# Fitting a nanobody to the helices of an HPt domain

How does a binder grip a surface with so few chemical handles? The site on this HPt domain-containing protein from Fundidesulfovibrio magnetotacticus is largely helical, rich in alanine, glycine and leucine, with charged residues scattered among them. Small side chains leave backbone exposed but offer little to hold, so a partner must match both shape and chemistry.

Target sequence: MRERFRVAFGLPEESVDHLVATSRKAVAQGLARLAASCATGDRAALSHWSHSLKGSLLNAGLDDEALRARRIEELAASAPMDVLAGRVAILSLGLAAFLDGS

Starting nanobody (VHH): QVQLVEYGGGSVQAGGYLRLSCVASGSLSSLELVGWYRQAPGKERELVASILSDGITDYADSVKGRFTISRDNAKNTVYLQMNSLKPEDTAVYYCAALSHRNLLRAYWGQGTQVTVSS

This is the structural model for those sequences.
């Protein structure tokens, strides 16, 4: 992720550090909102926050995780809530390395 | 609180198999999700397999049909059976887990090396 920002945008190291921290915060917040949407059974919120998180993940270069968020978005209207909650947990585990700041 | 230790890494030739174990220091039932990450040289860590507390599994496309994750709650252990190994599977494999209490904080093992030679 850091190299993608540096190479693609030509940014100095200090700006890359800020963008990485901002991306991590946005991803953590989006994930928390997605999990809350499962807890309330809110399918529209699930669709909204999975779509929003997918965008954040693509921007951060986290393509496999973005595919997991896209799958949640695709299933939000129709899948049983326990299936959606399990997929949110899987997405959370897939983001664990990124959120720990490695 | 929870400690994870990986076992079973080693060197094999392409087409071979290995079985990794992840032993948890606490009750495995307190963990919502356990999975296996891998990190190849020069690459980011990637989640390759995971298993929910209810037994539902998920796999990355690159390992589907070749890797099987399973859990044995009596032994507090999660296994990764790796068949039809390829040189591309060479990596350090990490056990990782999320508790029911906080899906935003993971517990990590120290990792075990898997080397697949052609």
């Amino acid at each position: 992720m850091r190299e993608r920002f540096r190479v693609a945008f030509g940014l100095p190291e200090e700006s890359v550090d800020h963008l990485v921290a901002t991306s991590r915060k946005a991803v953590a917040q989006g994930l928390a909102r997605l999990a809350a949407s499962c807890a309330t059974g809110d399918r529209a919120a699930l669709s909204h926050w999975s779509h929003s998180l997918k965008g954040s993940l693509l921007n951060a270069g986290l393509d496999d995780e973005a595919l997991r968020a896209r799958r949640i978005e695709e299933l939000a209207a129709s899948a049983p809530m326990d299936v959606l909650a399990g997929r949110v947990a899987i997405l959370s585990l897939g983001l664990a390395a990124f959120l720990d700041g490695s | 609180q929870v400690q994870l230790v990986e076992y079973g890494g080693g060197s094999v030739q392409a087409g071979g198999y290995l079985r990794l174990s992840c032993v948890a220091s606490g009750s495995l039932s307190s963990l919502e999700l356990v999975g296996w990450y891998r990190q190849a040289p020069g690459k980011e860590r990637e989640l390759v397999a995971s298993i929910l507390s209810d037994g539902i599994t998920d796999y990355a496309d690159s390992v589907k049909g070749r890797f099987t994750i399973s859990r044995d709650n009596a032994k507090n252990t999660v296994y990764l059976q790796m068949n039809s190994l390829k040189p591309e599977d060479t990596a350090v494999y990490y056990c990782a887990a999320l508790s029911h209490r906080n899906l935003l904080r993971a517990y990590w093992g120290q990792g075990t090396q898997v080397t697949v030679s052609s």

All structures and outcomes here are computed, and experiments might show different effects on binding. Residues are numbered sequentially along each chain, without an antibody numbering scheme. Every swap is in the nanobody, and each variant is compared with the parent, the best design so far.

## Leu52Phe

Problem: What happens when Leu52 in CDR2 becomes phenylalanine?

Solution: The swap is expected to hurt. Leu52 rests against target Gly86, whereas the variant cannot be placed reliably on the target. A rigid ring may fit less easily against the helix backbone there.

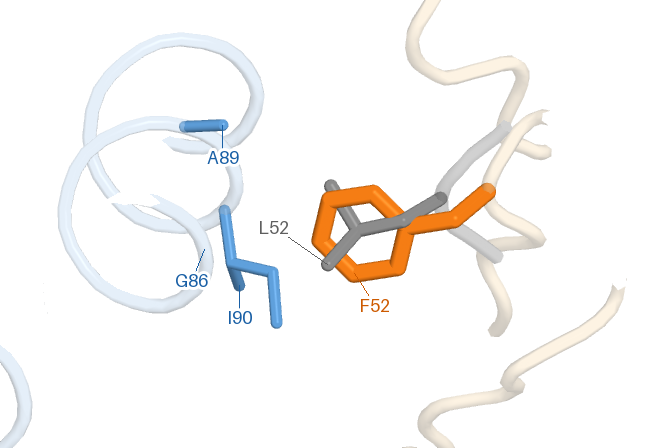
Leu52Phe near target Gly86, Ala89 and Ile90, with the old side chain gray, the new one orange and target residues blue. The close-ups each come from a single predicted structure, whose polar contacts are dashed; the description keeps to bonds found in a majority of the models.

## Leu104Glu

Problem: How does a negative charge fare at CDR3 position 104?

Solution: The predicted effect is negative. Leucine packs against target Leu31, while glutamate makes no lasting contact. A carboxylate probably prefers water to this nonpolar patch.

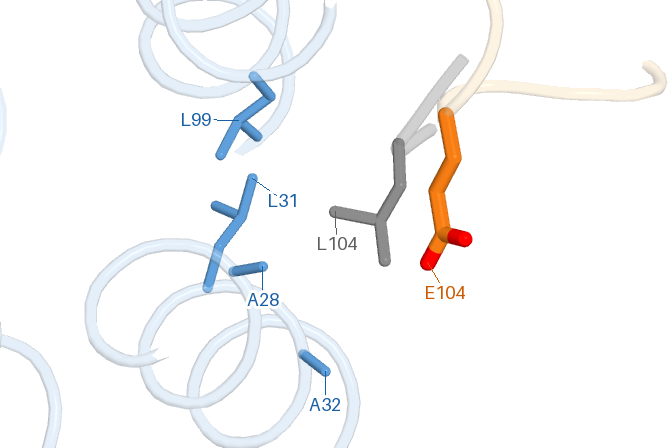
Leu104Glu near target Ala28, Leu31 and Ala32.

## Leu98Tyr

Problem: What does tyrosine do in place of CDR3 Leu98?

Solution: It brings a large predicted loss. Leu98 lies against target Ser92 and Leu93, and with tyrosine the binding geometry becomes uncertain. The space may be too tight for a ring.

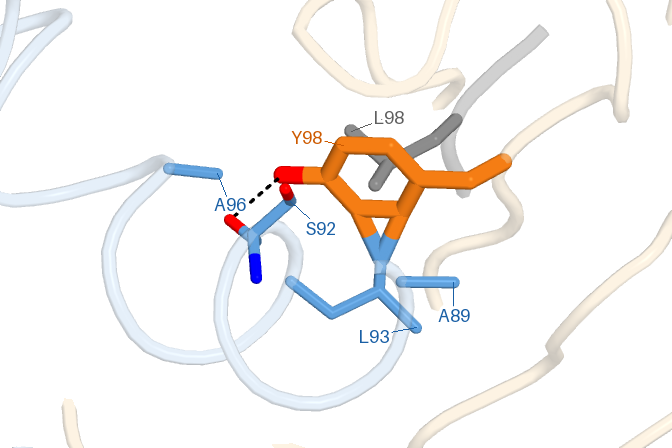
Leu98Tyr beside target Ala89, Ser92 and Leu93.

## Ala96Met + Leu98Thr

Problem: What follows when CDR3 takes methionine at 96 and threonine at 98?

Solution: The pair is expected to hurt badly. In the parent, binder Ala96 grazes target Leu93 and Leu98 packs on target Ser92 and Leu93; the variant has no dependable placement. Crowding by methionine or lost nonpolar contact with threonine could be responsible.

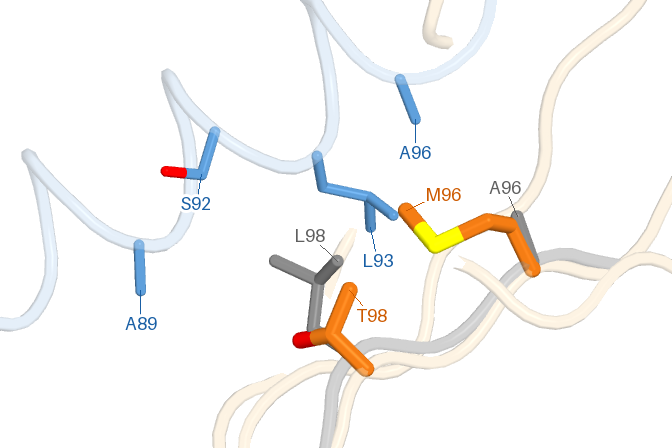
Ala96Met + Leu98Thr overlaid on the parent's pose, near target Ser92 and Leu93.

## Leu103Ile

Problem: Does it matter if CDR3 Leu103 becomes its isomer, isoleucine?

Solution: Yes, the predicted gain is large. Leucine only brushes target Ser92, while Ile103 makes a backbone hydrogen bond to it. Branching next to the backbone may steady the loop in a favorable shape. This variant becomes the parent.

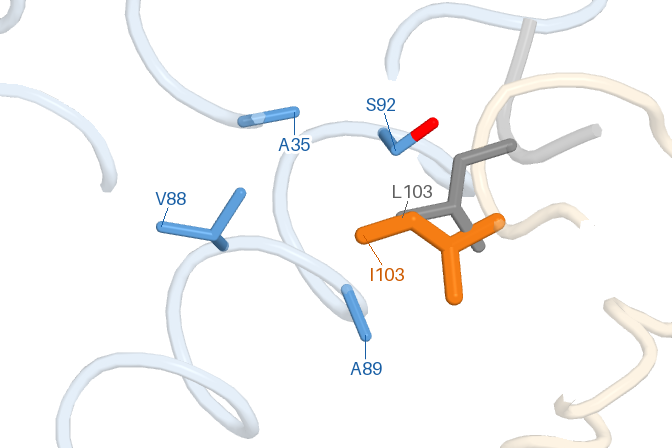
Leu103Ile among target Ala35, Val88, Ala89 and Ser92.

## Leu104Val

Problem: What is the effect of shortening CDR3 Leu104 to valine?

Solution: The predicted effect is strongly negative. In this parent, leucine spans target Leu31, Ala32 and Ala35, but valine keeps only Leu31. Nonpolar character apparently needs enough reach to go with it.

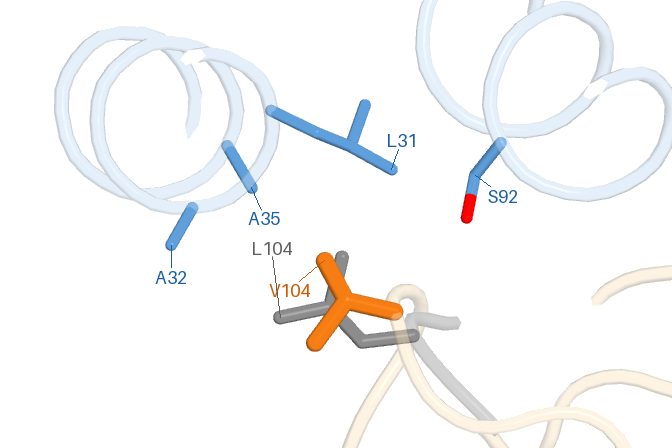
Leu104Val facing target Leu31, Ala32 and Ala35.

## Leu104Pro

Problem: How does proline fare at the same position?

Solution: A large predicted loss follows. Leucine's packing on target Leu31, Ala32 and Ala35 gives way to an uncertain complex. Proline has little reach and restricts the backbone, and either could disrupt the fit of CDR3.

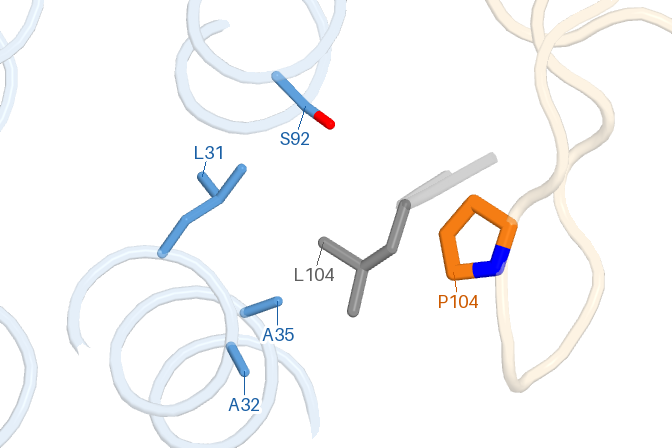
Leu104Pro overlaid on the parent's pose, near target Leu31, Ala32 and Ala35.

## Leu98Trp

Problem: What happens with tryptophan at CDR3 position 98?

Solution: It is expected to hurt severely. Leu98 now nestles against target Ala89, Ser92 and Leu93, and the tryptophan variant finds no convincing orientation. As with tyrosine, excess bulk is a likely cause.

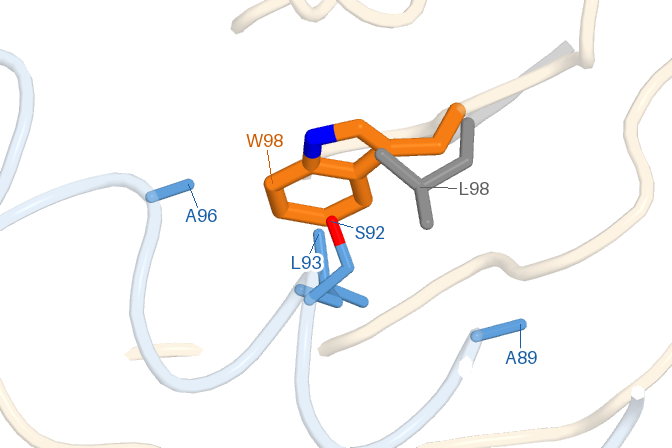
Leu98Trp overlaid on the parent's pose, near target Ala89, Ser92 and Leu93.

## Leu33Ala

Problem: What comes of trimming CDR1 Leu33 to alanine?

Solution: The swap is expected to help. Leucine packs on target Ala89, Ile90 and Leu93, whereas alanine just skims Ala89 and Leu93. Neighboring binder Glu32 gains contact with target Ala89, so removing bulk may let the loop settle more comfortably. Ala33 is carried forward.

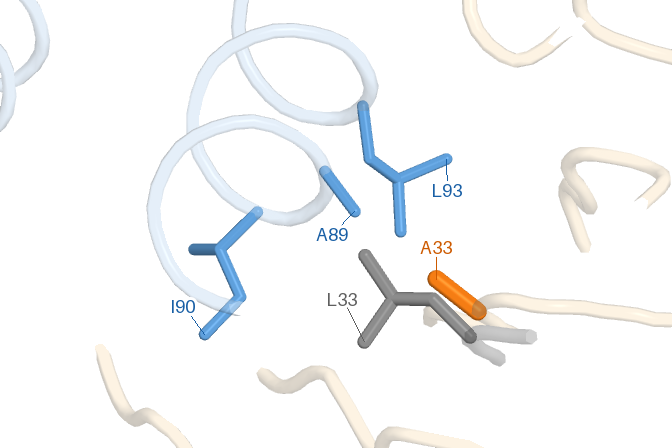
Leu33Ala opposite target Ala89, Ile90 and Leu93.

## Gly35Leu

Problem: What does a leucine side chain do at CDR1 Gly35?

Solution: The predicted loss is large. Glycine lightly touches target Leu93, and with leucine the nanobody's position is unresolved. Glycine's lack of a side chain may be what leaves room for that target residue.

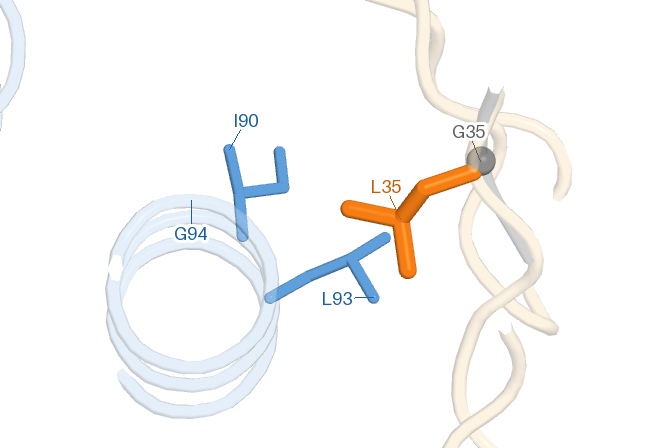
Gly35Leu overlaid on the parent's pose, near target Ile90, Leu93 and Gly94.

## Leu98Ile + Ile103Leu

Problem: What if CDR3 positions 98 and 103 exchange residues?

Solution: The predicted effect is negative. Ile98 keeps target Ser92 and Leu93 but loses Ala89. Leu103 retains the backbone hydrogen bond to target Ser92 and adds packing on Val88 and Ala89. Elsewhere, binder Ala33 gains target Ala89, while binder Asp58 leaves target Ile90. These mixed changes single out neither swap, but they show that leucine at 103 can also make the hydrogen bond.

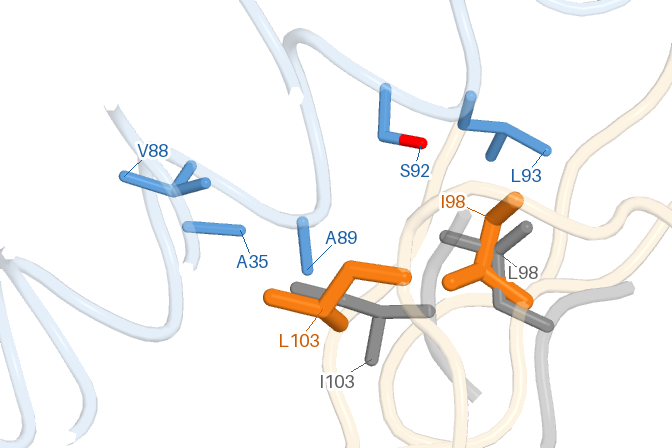
Leu98Ile + Ile103Leu near target Val88, Ala89, Ser92 and Leu93.

## Glu32Tyr

Problem: How does tyrosine compare with glutamate at CDR1 position 32?

Solution: The predicted effect is neutral. Both pack on target Ala89, and tyrosine adds a hydrogen bond to the backbone of target Gly86. That bond may merely replace one to water. The parent keeps Glu32.

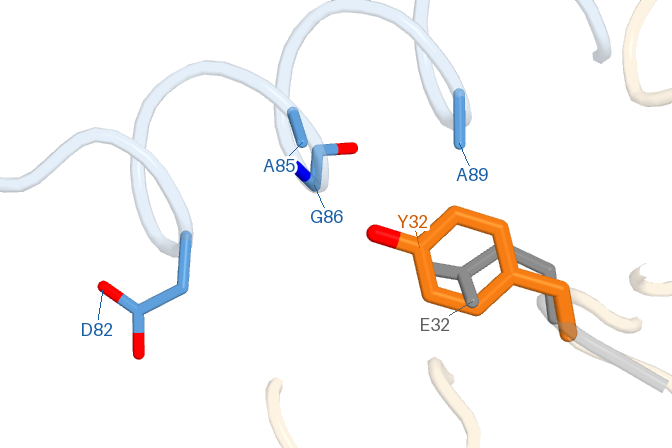
Glu32Tyr beside target Ala85, Gly86 and Ala89.

## Val34Trp + Ala96Tyr

Problem: What happens with aromatic rings at both CDR1 position 34 and CDR3 position 96?

Solution: Together they produce a large predicted loss. Binder Val34 and Ala96 each make only glancing contact with target Leu93, and the variant cannot be positioned with confidence. Either ring could crowd the interface or disturb the nanobody's own packing.

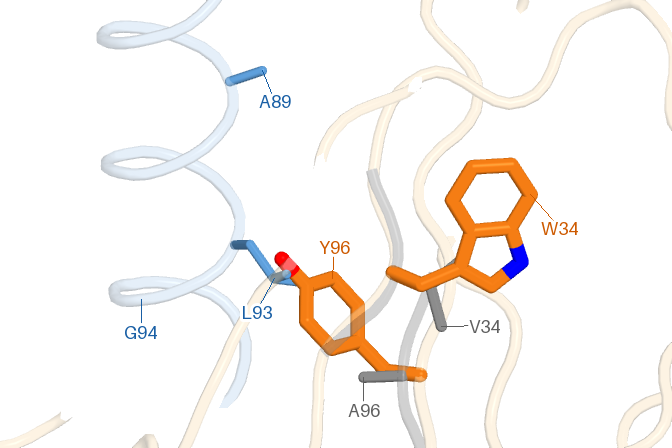
Val34Trp + Ala96Tyr overlaid on the parent's pose, near target Ala89, Leu93 and Gly94.

## Ile103Val

Problem: What changes when CDR3 Ile103 is shortened to valine?

Solution: This swap is expected to hurt. The backbone hydrogen bond to target Ser92 disappears, and valine merely grazes target Leu31, Ala35 and Ser92. Binder Leu98 loses target Ala89, and binder Leu104 trades target Ala32 for Ala28. Valine branches as isoleucine does, so length seems to matter too.

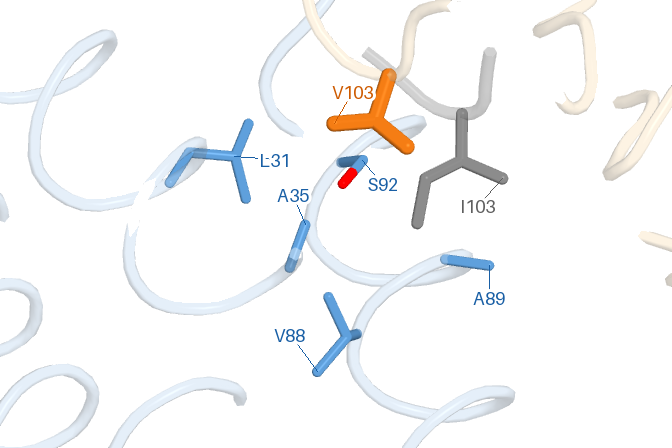
Ile103Val among target Leu31, Ala35 and Ser92.

## Glu32Tyr + Leu104Phe

Problem: What results from combining tyrosine at CDR1 position 32 with phenylalanine at CDR3 position 104?

Solution: The predicted effect is positive. Tyr32 again keeps target Ala89 and bonds to the backbone of target Gly86. Phe104 covers target Leu31, Ala32 and Ala35, where this parent's leucine reaches only Leu31 and Ala32. Framework Leu47 gains packing and a backbone hydrogen bond with target Arg68, although binder Glu46 comes near the like-charged target Asp64.

Because Glu32Tyr alone is neutral in the same parent, the broader nonpolar face of Phe104 probably supplies the benefit, perhaps with help from Tyr32. Both swaps are carried forward.

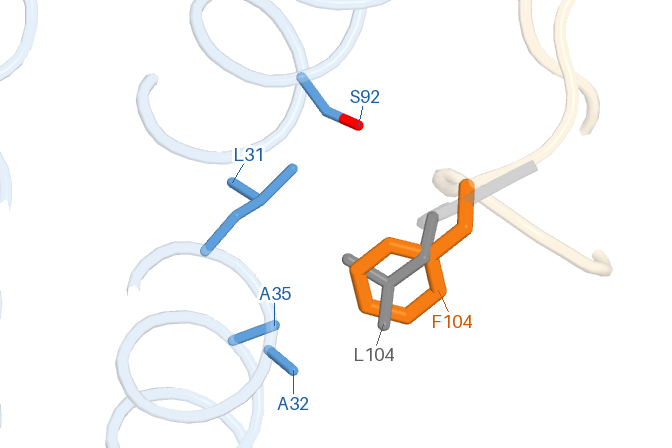
Leu104Phe facing target Leu31, Ala32 and Ala35.

## Leu98Ile

Problem: What does isoleucine do at CDR3 position 98 on its own?

Solution: It is expected to make little difference. Ile98 holds target Ala89 and Leu93 but lets go of Ser92, which binder Ile103 now packs against; binder Tyr32 also adds packing on target Gly86. An aliphatic side chain of leucine's size seems sufficient. This points to Ile103Leu as the cause of the earlier exchange's predicted loss, though the parent differs. Leu98 stays.

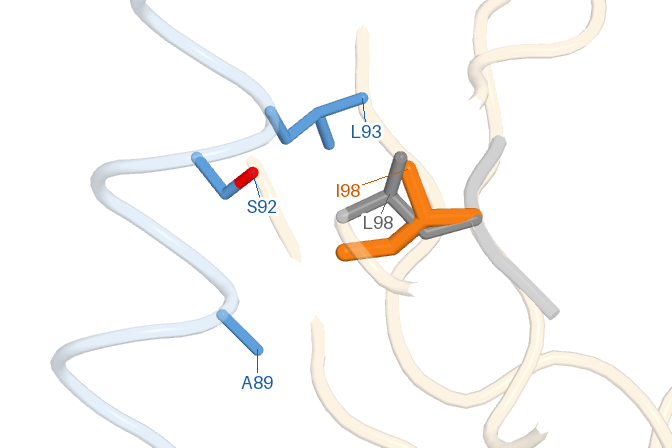
Leu98Ile beside target Ala89, Ser92 and Leu93.

## Leu52Phe + Ile103Leu

Problem: How does phenylalanine at CDR2 position 52 fare alongside leucine at CDR3 position 103?

Solution: The result is a predicted loss. Phe52 keeps target Gly86 but trades Ile90 for Ala89, and Leu103 packs on target Ser92 while preserving the backbone hydrogen bond. Binder Ala33, Ile56 and Phe104 gain target Ala89, Val83 and Ala28, respectively. However, binder Tyr32 loses its bond to target Gly86, Leu98 loses target Ala89, and Phe104 loses target Ala35. Phe52 and Leu103 each compare poorly in earlier designs, so both may contribute.

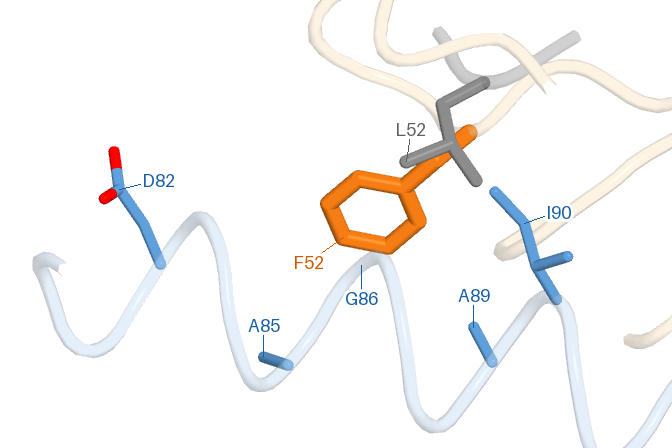
Leu52Phe near target Gly86, Ala89 and Ile90.

## What this target wants from a binder

The best design overall carries Glu32Tyr + Leu33Ala + Leu103Ile + Leu104Phe. It shows a large predicted gain over the start, and its interface is modelled with confidence.

Final sequence: QVQLVEYGGGSVQAGGYLRLSCVASGSLSSLYAVGWYRQAPGKERELVASILSDGITDYADSVKGRFTISRDNAKNTVYLQMNSLKPEDTAVYYCAALSHRNIFRAYWGQGTQVTVSS

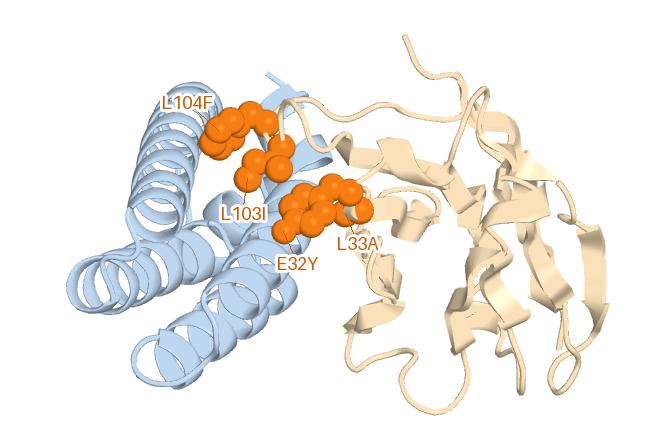
The whole final complex, with the target pale blue, the binder pale orange and side chains that differ from the start as orange spheres.

The predictions favor closely sized nonpolar side chains in CDR3: leucine or isoleucine at 98 against target Leu93, isoleucine at 103 beside target Ser92, and a broad phenylalanine at 104 over target Leu31, Ala32 and Ala35. In CDR1 they favor alanine at 33 and glycine at 35, while 32 accepts glutamate or tyrosine. In CDR2, leucine is preferred to phenylalanine at 52.

Unchanged residues carry the rest of the modelled interface. Framework Tyr37 hydrogen-bonds to the target backbone around Leu93 to Ala97, Arg45 and Trp108 pack on target Ala97, and Leu47 lies against target Arg68, Leu93 and Gly94. CDR2 Asp58 forms a salt bridge with target Arg68. No variant tests these positions, or the like-charge pairing of binder Glu46 with target Asp64.

The predictions disfavor rings at 98, leucine or valine at 103, and glutamate, valine or proline at 104. They also argue against added bulk around target Leu93, although binder positions 34 and 96 are only tested in paired swaps. On this surface, they reward fit more consistently than added contact.